# Fitting a helical minibinder to a MarR-type protein

The target, an HTH MarR-type domain-containing protein from Bacteroidota, poses a problem of mixed chemistry: a binder must cover hydrophobic side chains on helices and loops without stranding the polar groups among them.

Target sequence: MENFCRMKELYRIVQQLELAVQQAHGLSVSECLTLCNIKNGTHSASELAENLSQSKSRISKILSGLEKKGLIQRKFDEKDKRKTIFAFTLLGKAKAAEVEQSTVDFPDVQINCKS

Starting 94-residue minibinder: SFMKFLFKNQKHLQFLRKFGKKLDEFEEIEDELDEEELEEADAFFEEAIAALLFGFNADEDEVDEEYEYLKNFNYDDFYDAFEEWLAKVKAKRQ

Predicted complex (target, then binder):
Amino acid sequence: MENFCRMKELYRIVQQLELAVQQAHGLSVSECLTLCNIKNGTHSASELAENLSQSKSRISKILSGLEKKGLIQRKFDEKDKRKTIFAFTLLGKAKAAEVEQSTVDFPDVQINCKS
Amino acid sequence: SFMKFLFKNQKHLQFLRKFGKKLDEFEEIEDELDEEELEEADAFFEEAIAALLFGFNADEDEVDEEYEYLKNFNYDDFYDAFEEWLAKVKAKRQ
């Protein structure tokens, strides 16, 4: 099963990225992607679920984690008072800038996929 | 930049995380598979590898001709096909 081993090595690269991001920023890759989407104007759970190809349940857990970390806060949509949107806190803006300037080492996928 | 890497590769990273969990399910039954089933699984893995390597390197000005067909690769269709295959293989053991 040569290709199974190669597939697992590719998966290990993502796991290594997750560990590095967690160590550098205290965030998962999914949390970083969520902050990036909010920075680029995506503010609702349904839009985030679509953009990140995640279930609503999974997105809800990610958003709750970011809120618990004090990085985002819930707000009412001015046009639909029942619709919750998410915005950065001051800490969240600072964290998003930190992630943007990240020095996390990215493995070269081409090189690291040798079996 | 790190944000540019994440945005560019978002779909590839999400597929690999999702499909990686299916690798664990496959590994649980791997020892029970016959030679033909192992060859079928290896073909799935070969295709997934090719698609991921192409996706991560799609910014290259030059793309190897033998990988050109991967420009229209659909991760969701692939995942569904593998999941269906794995369910059939598991059902034979239940």

All structures here are computed, and each reported effect rests on a prediction of the interface rather than a measurement. Every variant adds mutations to the parent sequence, the best binder so far.

## Helix 1 and its neighbors on helix 2

The first variant is Met3→Leu/Gln14→Pro/Ile49→Gly. Binder Met3 touches target Cys36, Val99 and Glu100, Gln14 hydrogen-bonds to the target's Leu52 backbone, and Ile49 covers target Asn3, Arg6 and Met7. Together, the mutations are predicted to impair binding. Gly49 barely reaches target Met7, and both glycine and proline probably destabilize their helices.

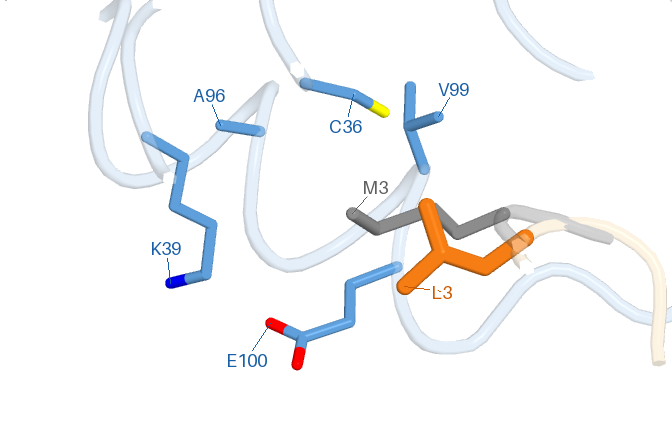
Met3→Leu, with the old side chain gray, the new one orange, and target residues including Cys36, Val99 and Glu100 blue. In every panel, a dashed line is a polar contact in that particular model; the text goes by what most predictions agree on, which may be fewer bonds.

In Phe26→Leu/Glu46→Ile/Phe56→His, the first ring rests on target Met1 and Phe4, the glutamate grazes Asn3, and the second ring meets Val109. The modelled interaction loses strength against the parent sequence. Leu26 only brushes target Phe4 and His56 finds no steady partner, suggesting lost hydrophobic burial.

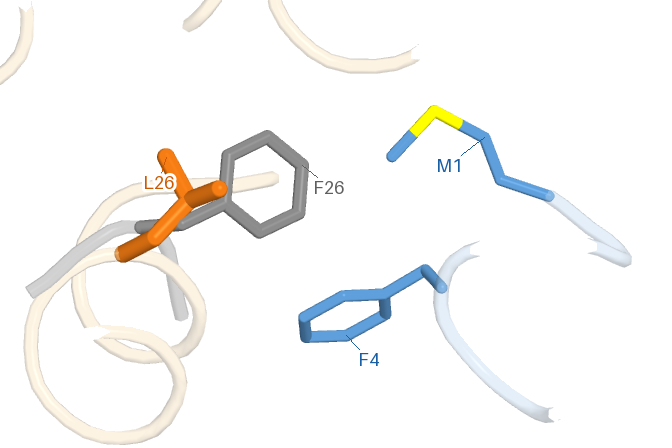
Phe26→Leu beside target Met1 and Phe4.

Leu13→Phe/Gly20→Ser/Phe26→Asp replaces Phe26 again, along with residues that skim target Val14, Leu17 and Tyr11. The predicted interaction suffers. Phe13 and Ser20 pack more closely, but Asp26 loses contact, which may outweigh those gains.

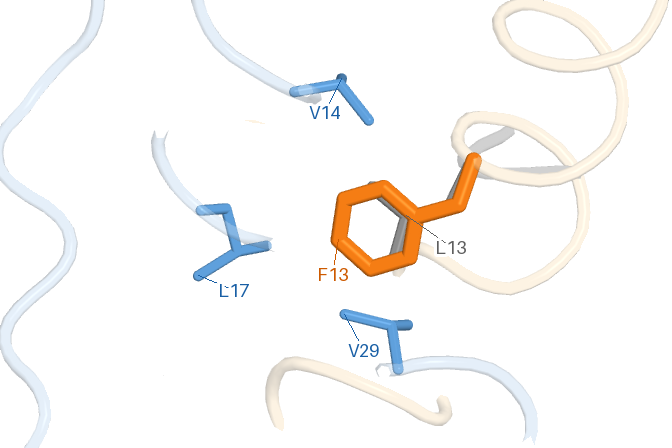
Leu13→Phe near target Val14, Leu17 and Val29.

Met3→Leu/Gln10→Tyr/Leu23→Phe revisits Met3 and alters a glutamine on target Leu33 and a leucine on target Phe4, Met7 and Lys8. The target is predicted to be engaged about as well as by the parent sequence. Tyr10 spreads further and hydrogen-bonds to target Ser30, but lost contacts with target Val99 may offset this.

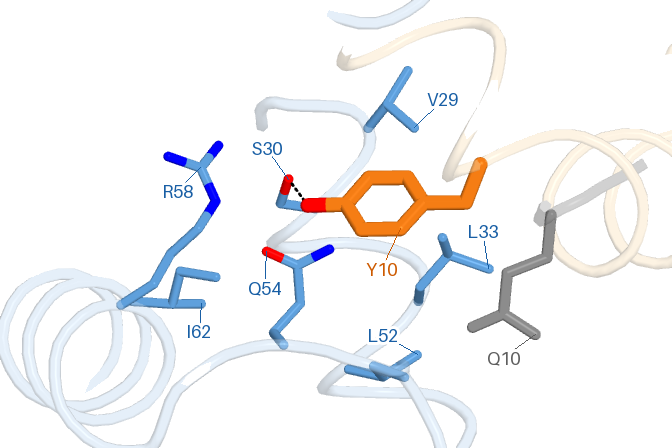
Gln10→Tyr among target Val29, Ser30, Leu33 and Gln54.

Phe7→Trp/Glu30→Phe enlarges a ring lying on target Cys36 and Asn37 and replaces a glutamate barely reaching Met1 and Phe4. This variant is expected to bind about as tightly as the parent sequence. Trp7 keeps the same partners, and Phe30's contact with target Met1 apparently adds little.

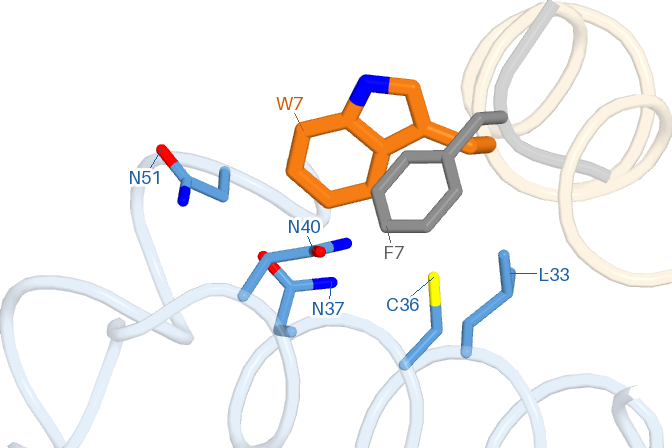
Phe7→Trp beside target Cys36 and Asn37.

## Polar contacts and the target's N-terminus

In Leu6→Ala/Phe7→Gln/Asp42→Glu, the leucine touches target Leu33, the ring meets Cys36 and Asn37, and the aspartate hydrogen-bonds to Asn3. When introduced into this binder, the mutations improve predicted binding, and the variant becomes the parent sequence. Gln7 hydrogen-bonds to target Asn37 and the Asn51 backbone, while Glu42 reaches the backbone of both target Asn3 and Phe4. A carboxylate suits the exposed amide groups at the start of a helix, although no single mutation can take the credit.

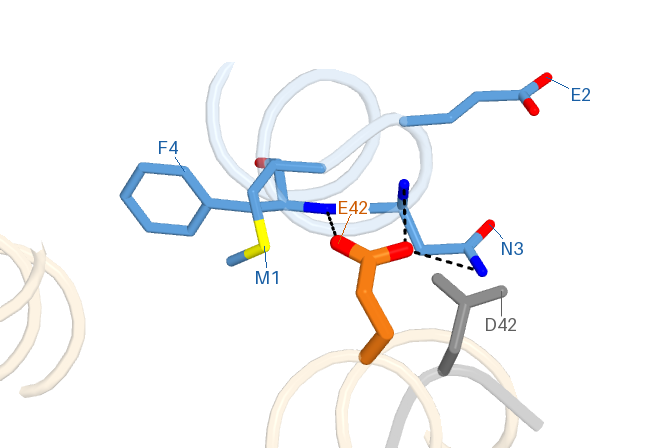
Asp42→Glu beside target Met1, Glu2, Asn3 and Phe4.

Phe2→Val/Glu42→Gln/Phe45→Trp neutralizes that carboxylate and changes two rings, one on a patch including target Leu17, Val21 and Val104, the other on Met1, Asn3, Phe4 and Met7. The computed interaction is weaker than the parent sequence's. Gln42 loses its hydrogen bonds, Val2 leaves target Val21 and Trp45 leaves target Met1. Any of these could contribute.

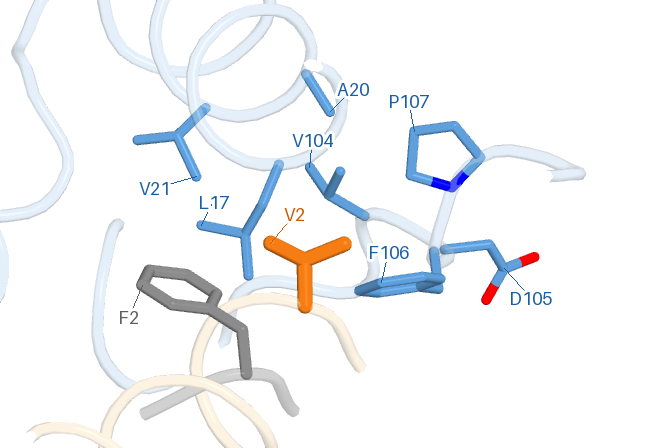
Phe2→Val near target Leu17, Val21, Val104 and Phe106.

Gln14→Ile/Glu27→Ile/Phe45→Tyr alters Phe45 again, a glutamine now only skimming target Ser53, Gln54 and Arg58, and a glutamate paired with target Lys8. The modelled interaction suffers. Ile27 cannot form the salt bridge and Tyr45 no longer covers target Met7, both plausible costs.

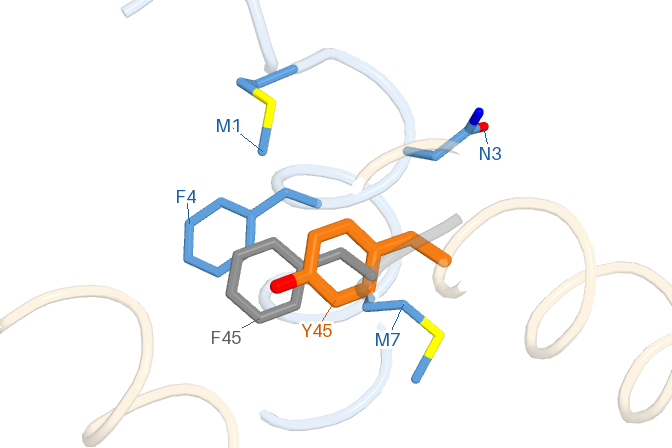
Phe45→Tyr beside target Met1, Asn3, Phe4 and Met7.

Phe5→Arg/Gln10→Phe changes residues lying on target Phe106 and Leu33, respectively. With both in place, the target is predicted to be engaged better, and the pair is carried forward. Arg5 still lies on target Phe106, while Phe10 spans target Val29, Ser30, Leu33, Leu52 and Gln54. The ring may bury more surface, and arginine may suit a partly exposed position.

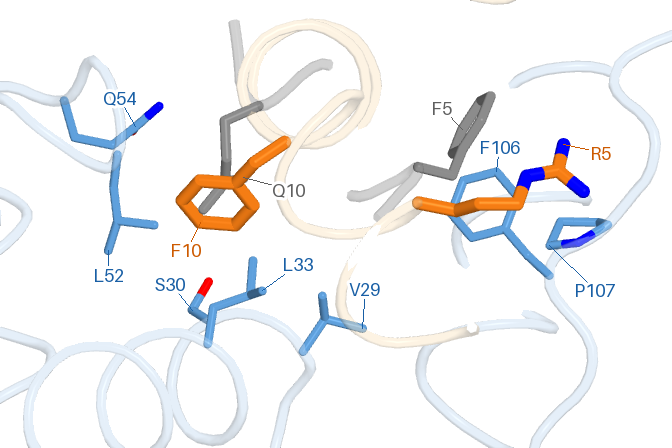
Gln10→Phe and Phe5→Arg with target Val29, Leu33, Leu52 and Phe106.

Gly20→Ser/Glu42→Asp adds a side chain near target Tyr11 and shortens the acid bonded to target Asn3 and Phe4. This variant is expected to bind about as tightly as the parent sequence, which is retained. Ser20 meets target Tyr11 and Asp42 still bonds to Asn3, suggesting that either acid serves.

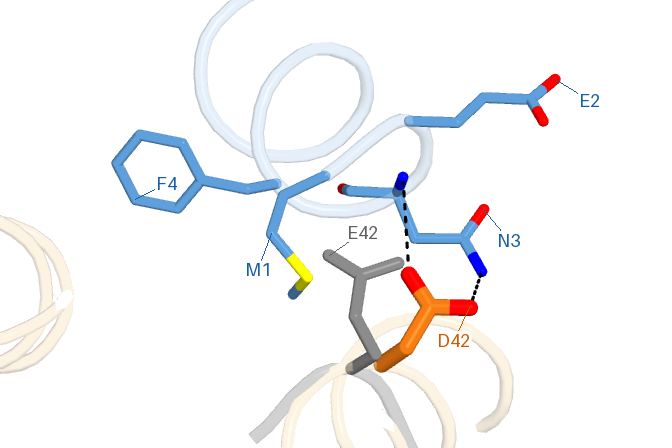
Glu42→Asp beside target Met1, Glu2, Asn3 and Phe4.

## The middle of helix 1 and its flanks

In Leu13→Lys/Arg17→Glu/Leu53→Ala, the first leucine touches target Leu17 and Phe106, the arginine pairs with Glu18, and the second leucine meets Ile111. These mutations impair predicted binding. Lys13 takes over the salt bridge, but Glu17 sits close to target Glu18 and probably repels it.

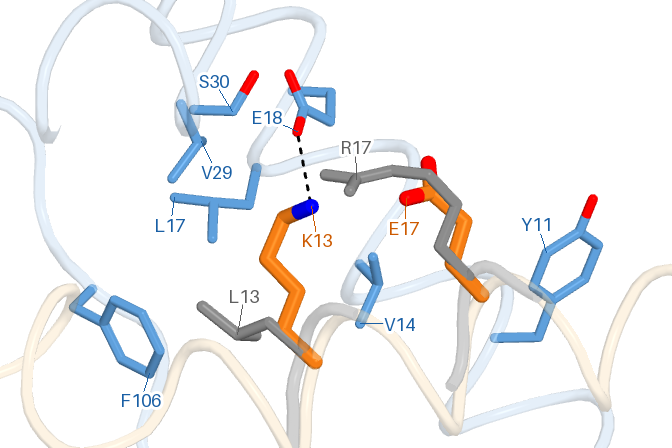
Leu13→Lys and Arg17→Glu near target Val14, Leu17 and Glu18.

Leu13→Ser/Glu42→Leu replaces the same Leu13 and the acid holding the target's N-terminus. The modelled interaction loses a great deal of strength. Ser13 touches only target Val14 and Leu42 only Met1, so hydrophobic packing and hydrogen bonding appear to fail together.

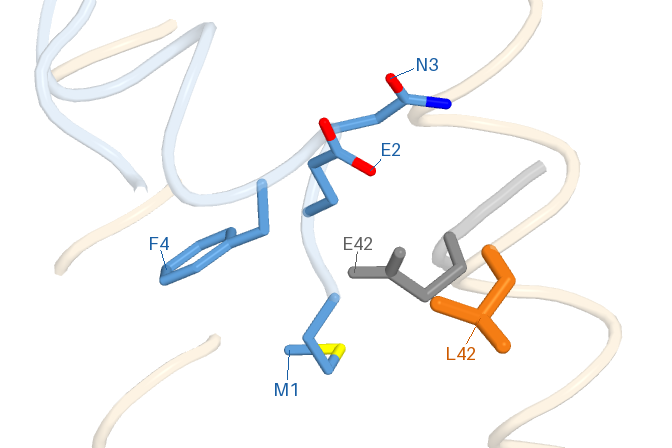
Glu42→Leu beside target Met1, Glu2, Asn3 and Phe4.

Arg5→Phe/Leu16→Phe/Glu42→Lys changes that acid, the arginine on target Phe106, and a leucine on target Leu10 and Val14. The predicted interaction suffers badly. Phe16 adds contact with target Met7, but Lys42 makes none of the former hydrogen bonds, and its positive charge likely clashes with the start of the target helix.

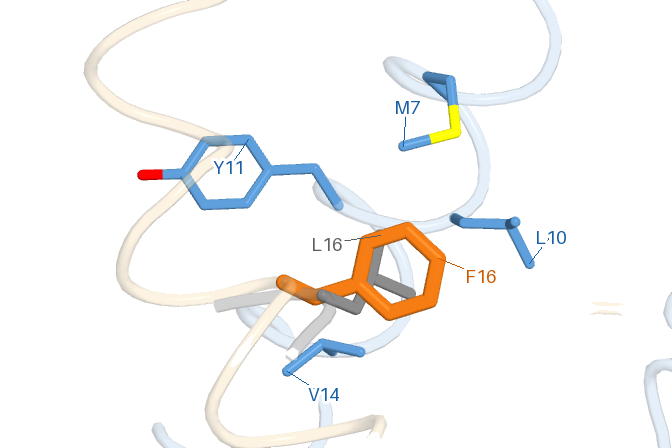
Leu16→Phe among target Met7, Leu10, Tyr11 and Val14.

Leu16→Lys/Asp24→Glu alters the leucine on target Leu10 and Val14 and an aspartate with no steady partner. The target is predicted to be engaged far worse than by the parent sequence. The binder cannot be placed reliably, so its contacts are unknown, but a charge on this hydrophobic patch is the likelier cause.

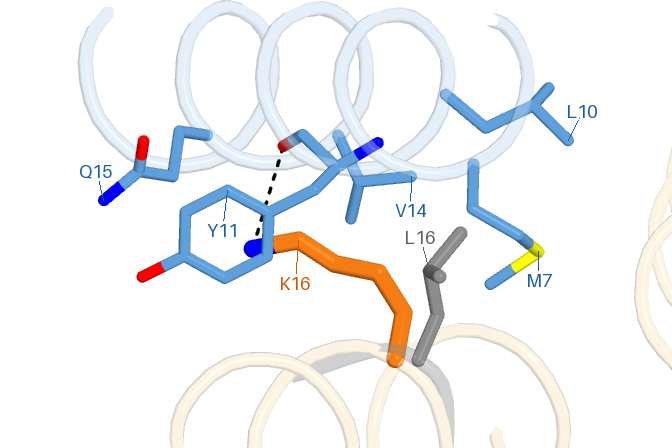
Leu16→Lys with target Met7, Leu10, Tyr11 and Val14.

In Arg5→Phe/Leu13→Phe/Glu46→Asn, the arginine and leucine share target Phe106, the leucine also meets Leu17, and the glutamate grazes Asn3. This variant is expected to bind less tightly than the parent sequence. Asn46 gains a hydrogen bond to target Asn3, but binder Phe13 and Asn9 are both off target Phe106, which may matter more.

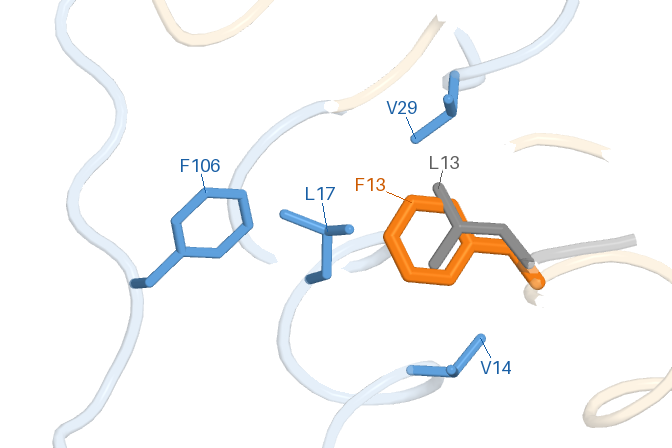
Leu13→Phe near target Val14, Leu17, Val29 and Phe106.

Gln7→Met/Leu52→Gln replaces the glutamine bonded to target Asn37 and Asn51 and a leucine on target Met7. In this binder, the pair greatly impairs predicted binding. The new methionine trades hydrogen bonds for packing on target Leu33 and Leu52, and the new glutamine shifts to target Leu10. Each site plausibly receives a polarity that suits it poorly.

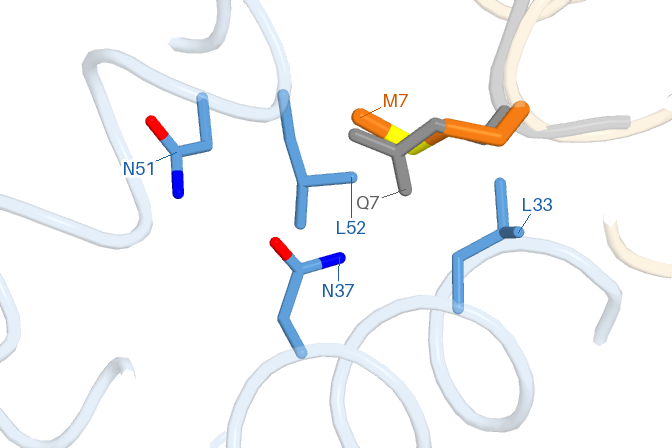
Gln7→Met among target Leu33, Asn37, Asn51 and Leu52.

Gln14→Met/Leu16→Arg/Ala41→Gly changes the leucine on target Leu10 and Val14, plus residues lying loosely near target Gln54 and Met1. The computed interaction is far weaker than the parent sequence's. Arg16 leaves the patch and only brushes target Tyr11, again suggesting that a positive charge is unwelcome here.

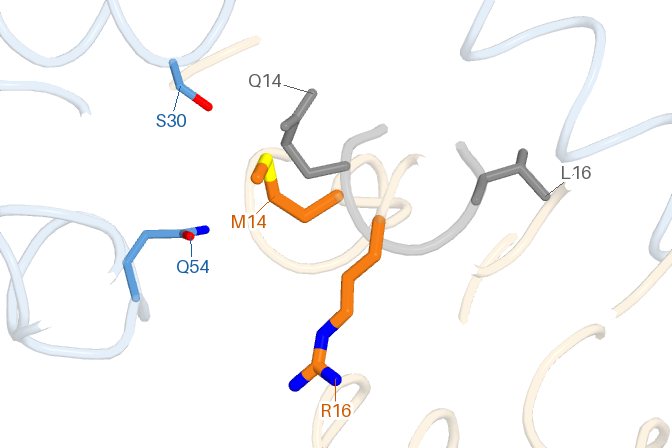
Leu16→Arg and Gln14→Met with target Ser30 and Gln54, the old binder overlaid on the new pose.

## The start of helix 1 and other packing sites

In Phe2→Leu/Leu16→Phe/Leu53→Ile, the ring covers target Leu17, Val21, Val104 and Phe106, while the leucines meet target Leu10, Val14 and Ile111. The predicted interaction suffers. Phe16 touches more of the target, but Leu2 misses target Leu17 and Val21, probably leaving that patch underfilled.

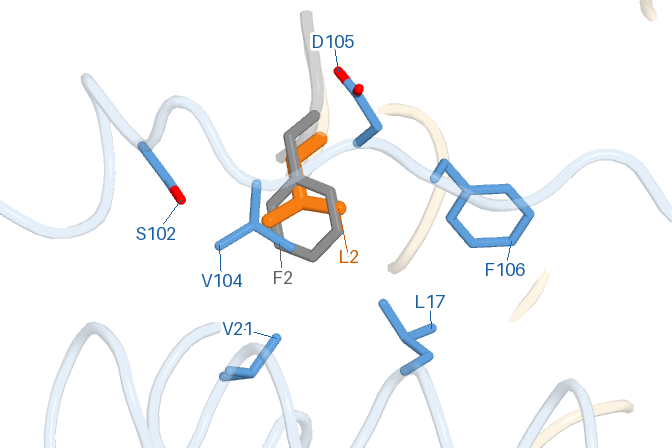
Phe2→Leu near target Leu17, Val21, Val104 and Phe106.

Met3→Ala/Phe10→Gln/Leu38→Val changes a methionine on target Cys32, Leu33, Cys36 and Val99, the ring spread around Leu33, and a leucine on Met1. This variant is expected to bind about as tightly as the parent sequence, which stays. Ala3 and Gln10 pack less, but new hydrogen bonds may compensate, from Gln10 to the target's Leu52 backbone and between the backbones of binder Phe2 and target Val104.

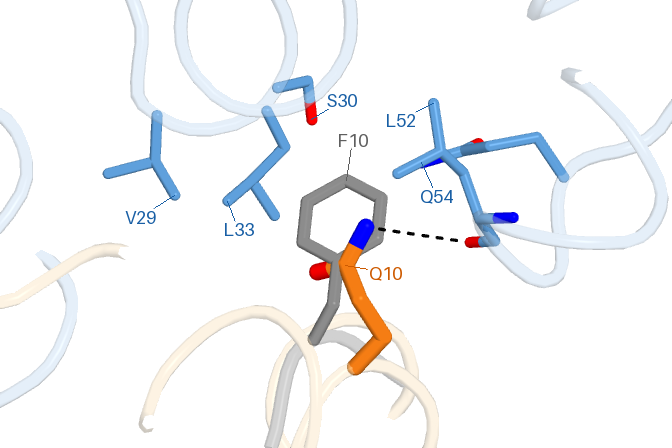
Phe10→Gln among target Val29, Ser30, Leu33, Leu52 and Gln54.

## The whole interface

The best design carries Phe5→Arg/Leu6→Ala/Phe7→Gln/Gln10→Phe/Asp42→Glu and is predicted to bind far better than the start, with a confidently modelled interface.

Final sequence: SFMKRAQKNFKHLQFLRKFGKKLDEFEEIEDELDEEELEEAEAFFEEAIAALLFGFNADEDEVDEEYEYLKNFNYDDFYDAFEEWLAKVKAKRQ

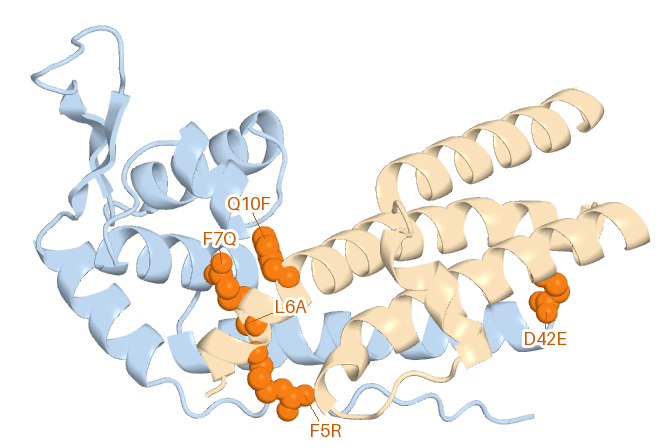
The final complex, with the target pale blue, the binder pale orange, and side chains that differ from the start as orange spheres.

Because mutations come in groups, preferences at single positions are inferences. The predictions favor two polar anchors on the binder: an acid at 42, either Glu or Asp, against the target's N-terminus, and Gln7 facing target Asn37 and Asn51.

Around these, they favor hydrophobic packing: Leu16 on target Leu10 and Val14, Phe2 and Leu13 on target Leu17 and Phe106, and binder Phe26, Phe45, Ile49 and Leu52 around target Met1, Phe4 and Met7. They also favor keeping binder Arg5, along with the salt bridges from Arg17 and Glu27 to target Glu18 and Lys8. Binder positions 3, 10 and 20 appear more forgiving.

The predictions disfavor a positive charge at binder position 16, losing the acid at 42, smaller side chains at 2 and 26, and an acid facing target Glu18. Extra bulk at 13 or 16 shows no predicted benefit, even where it makes new contacts.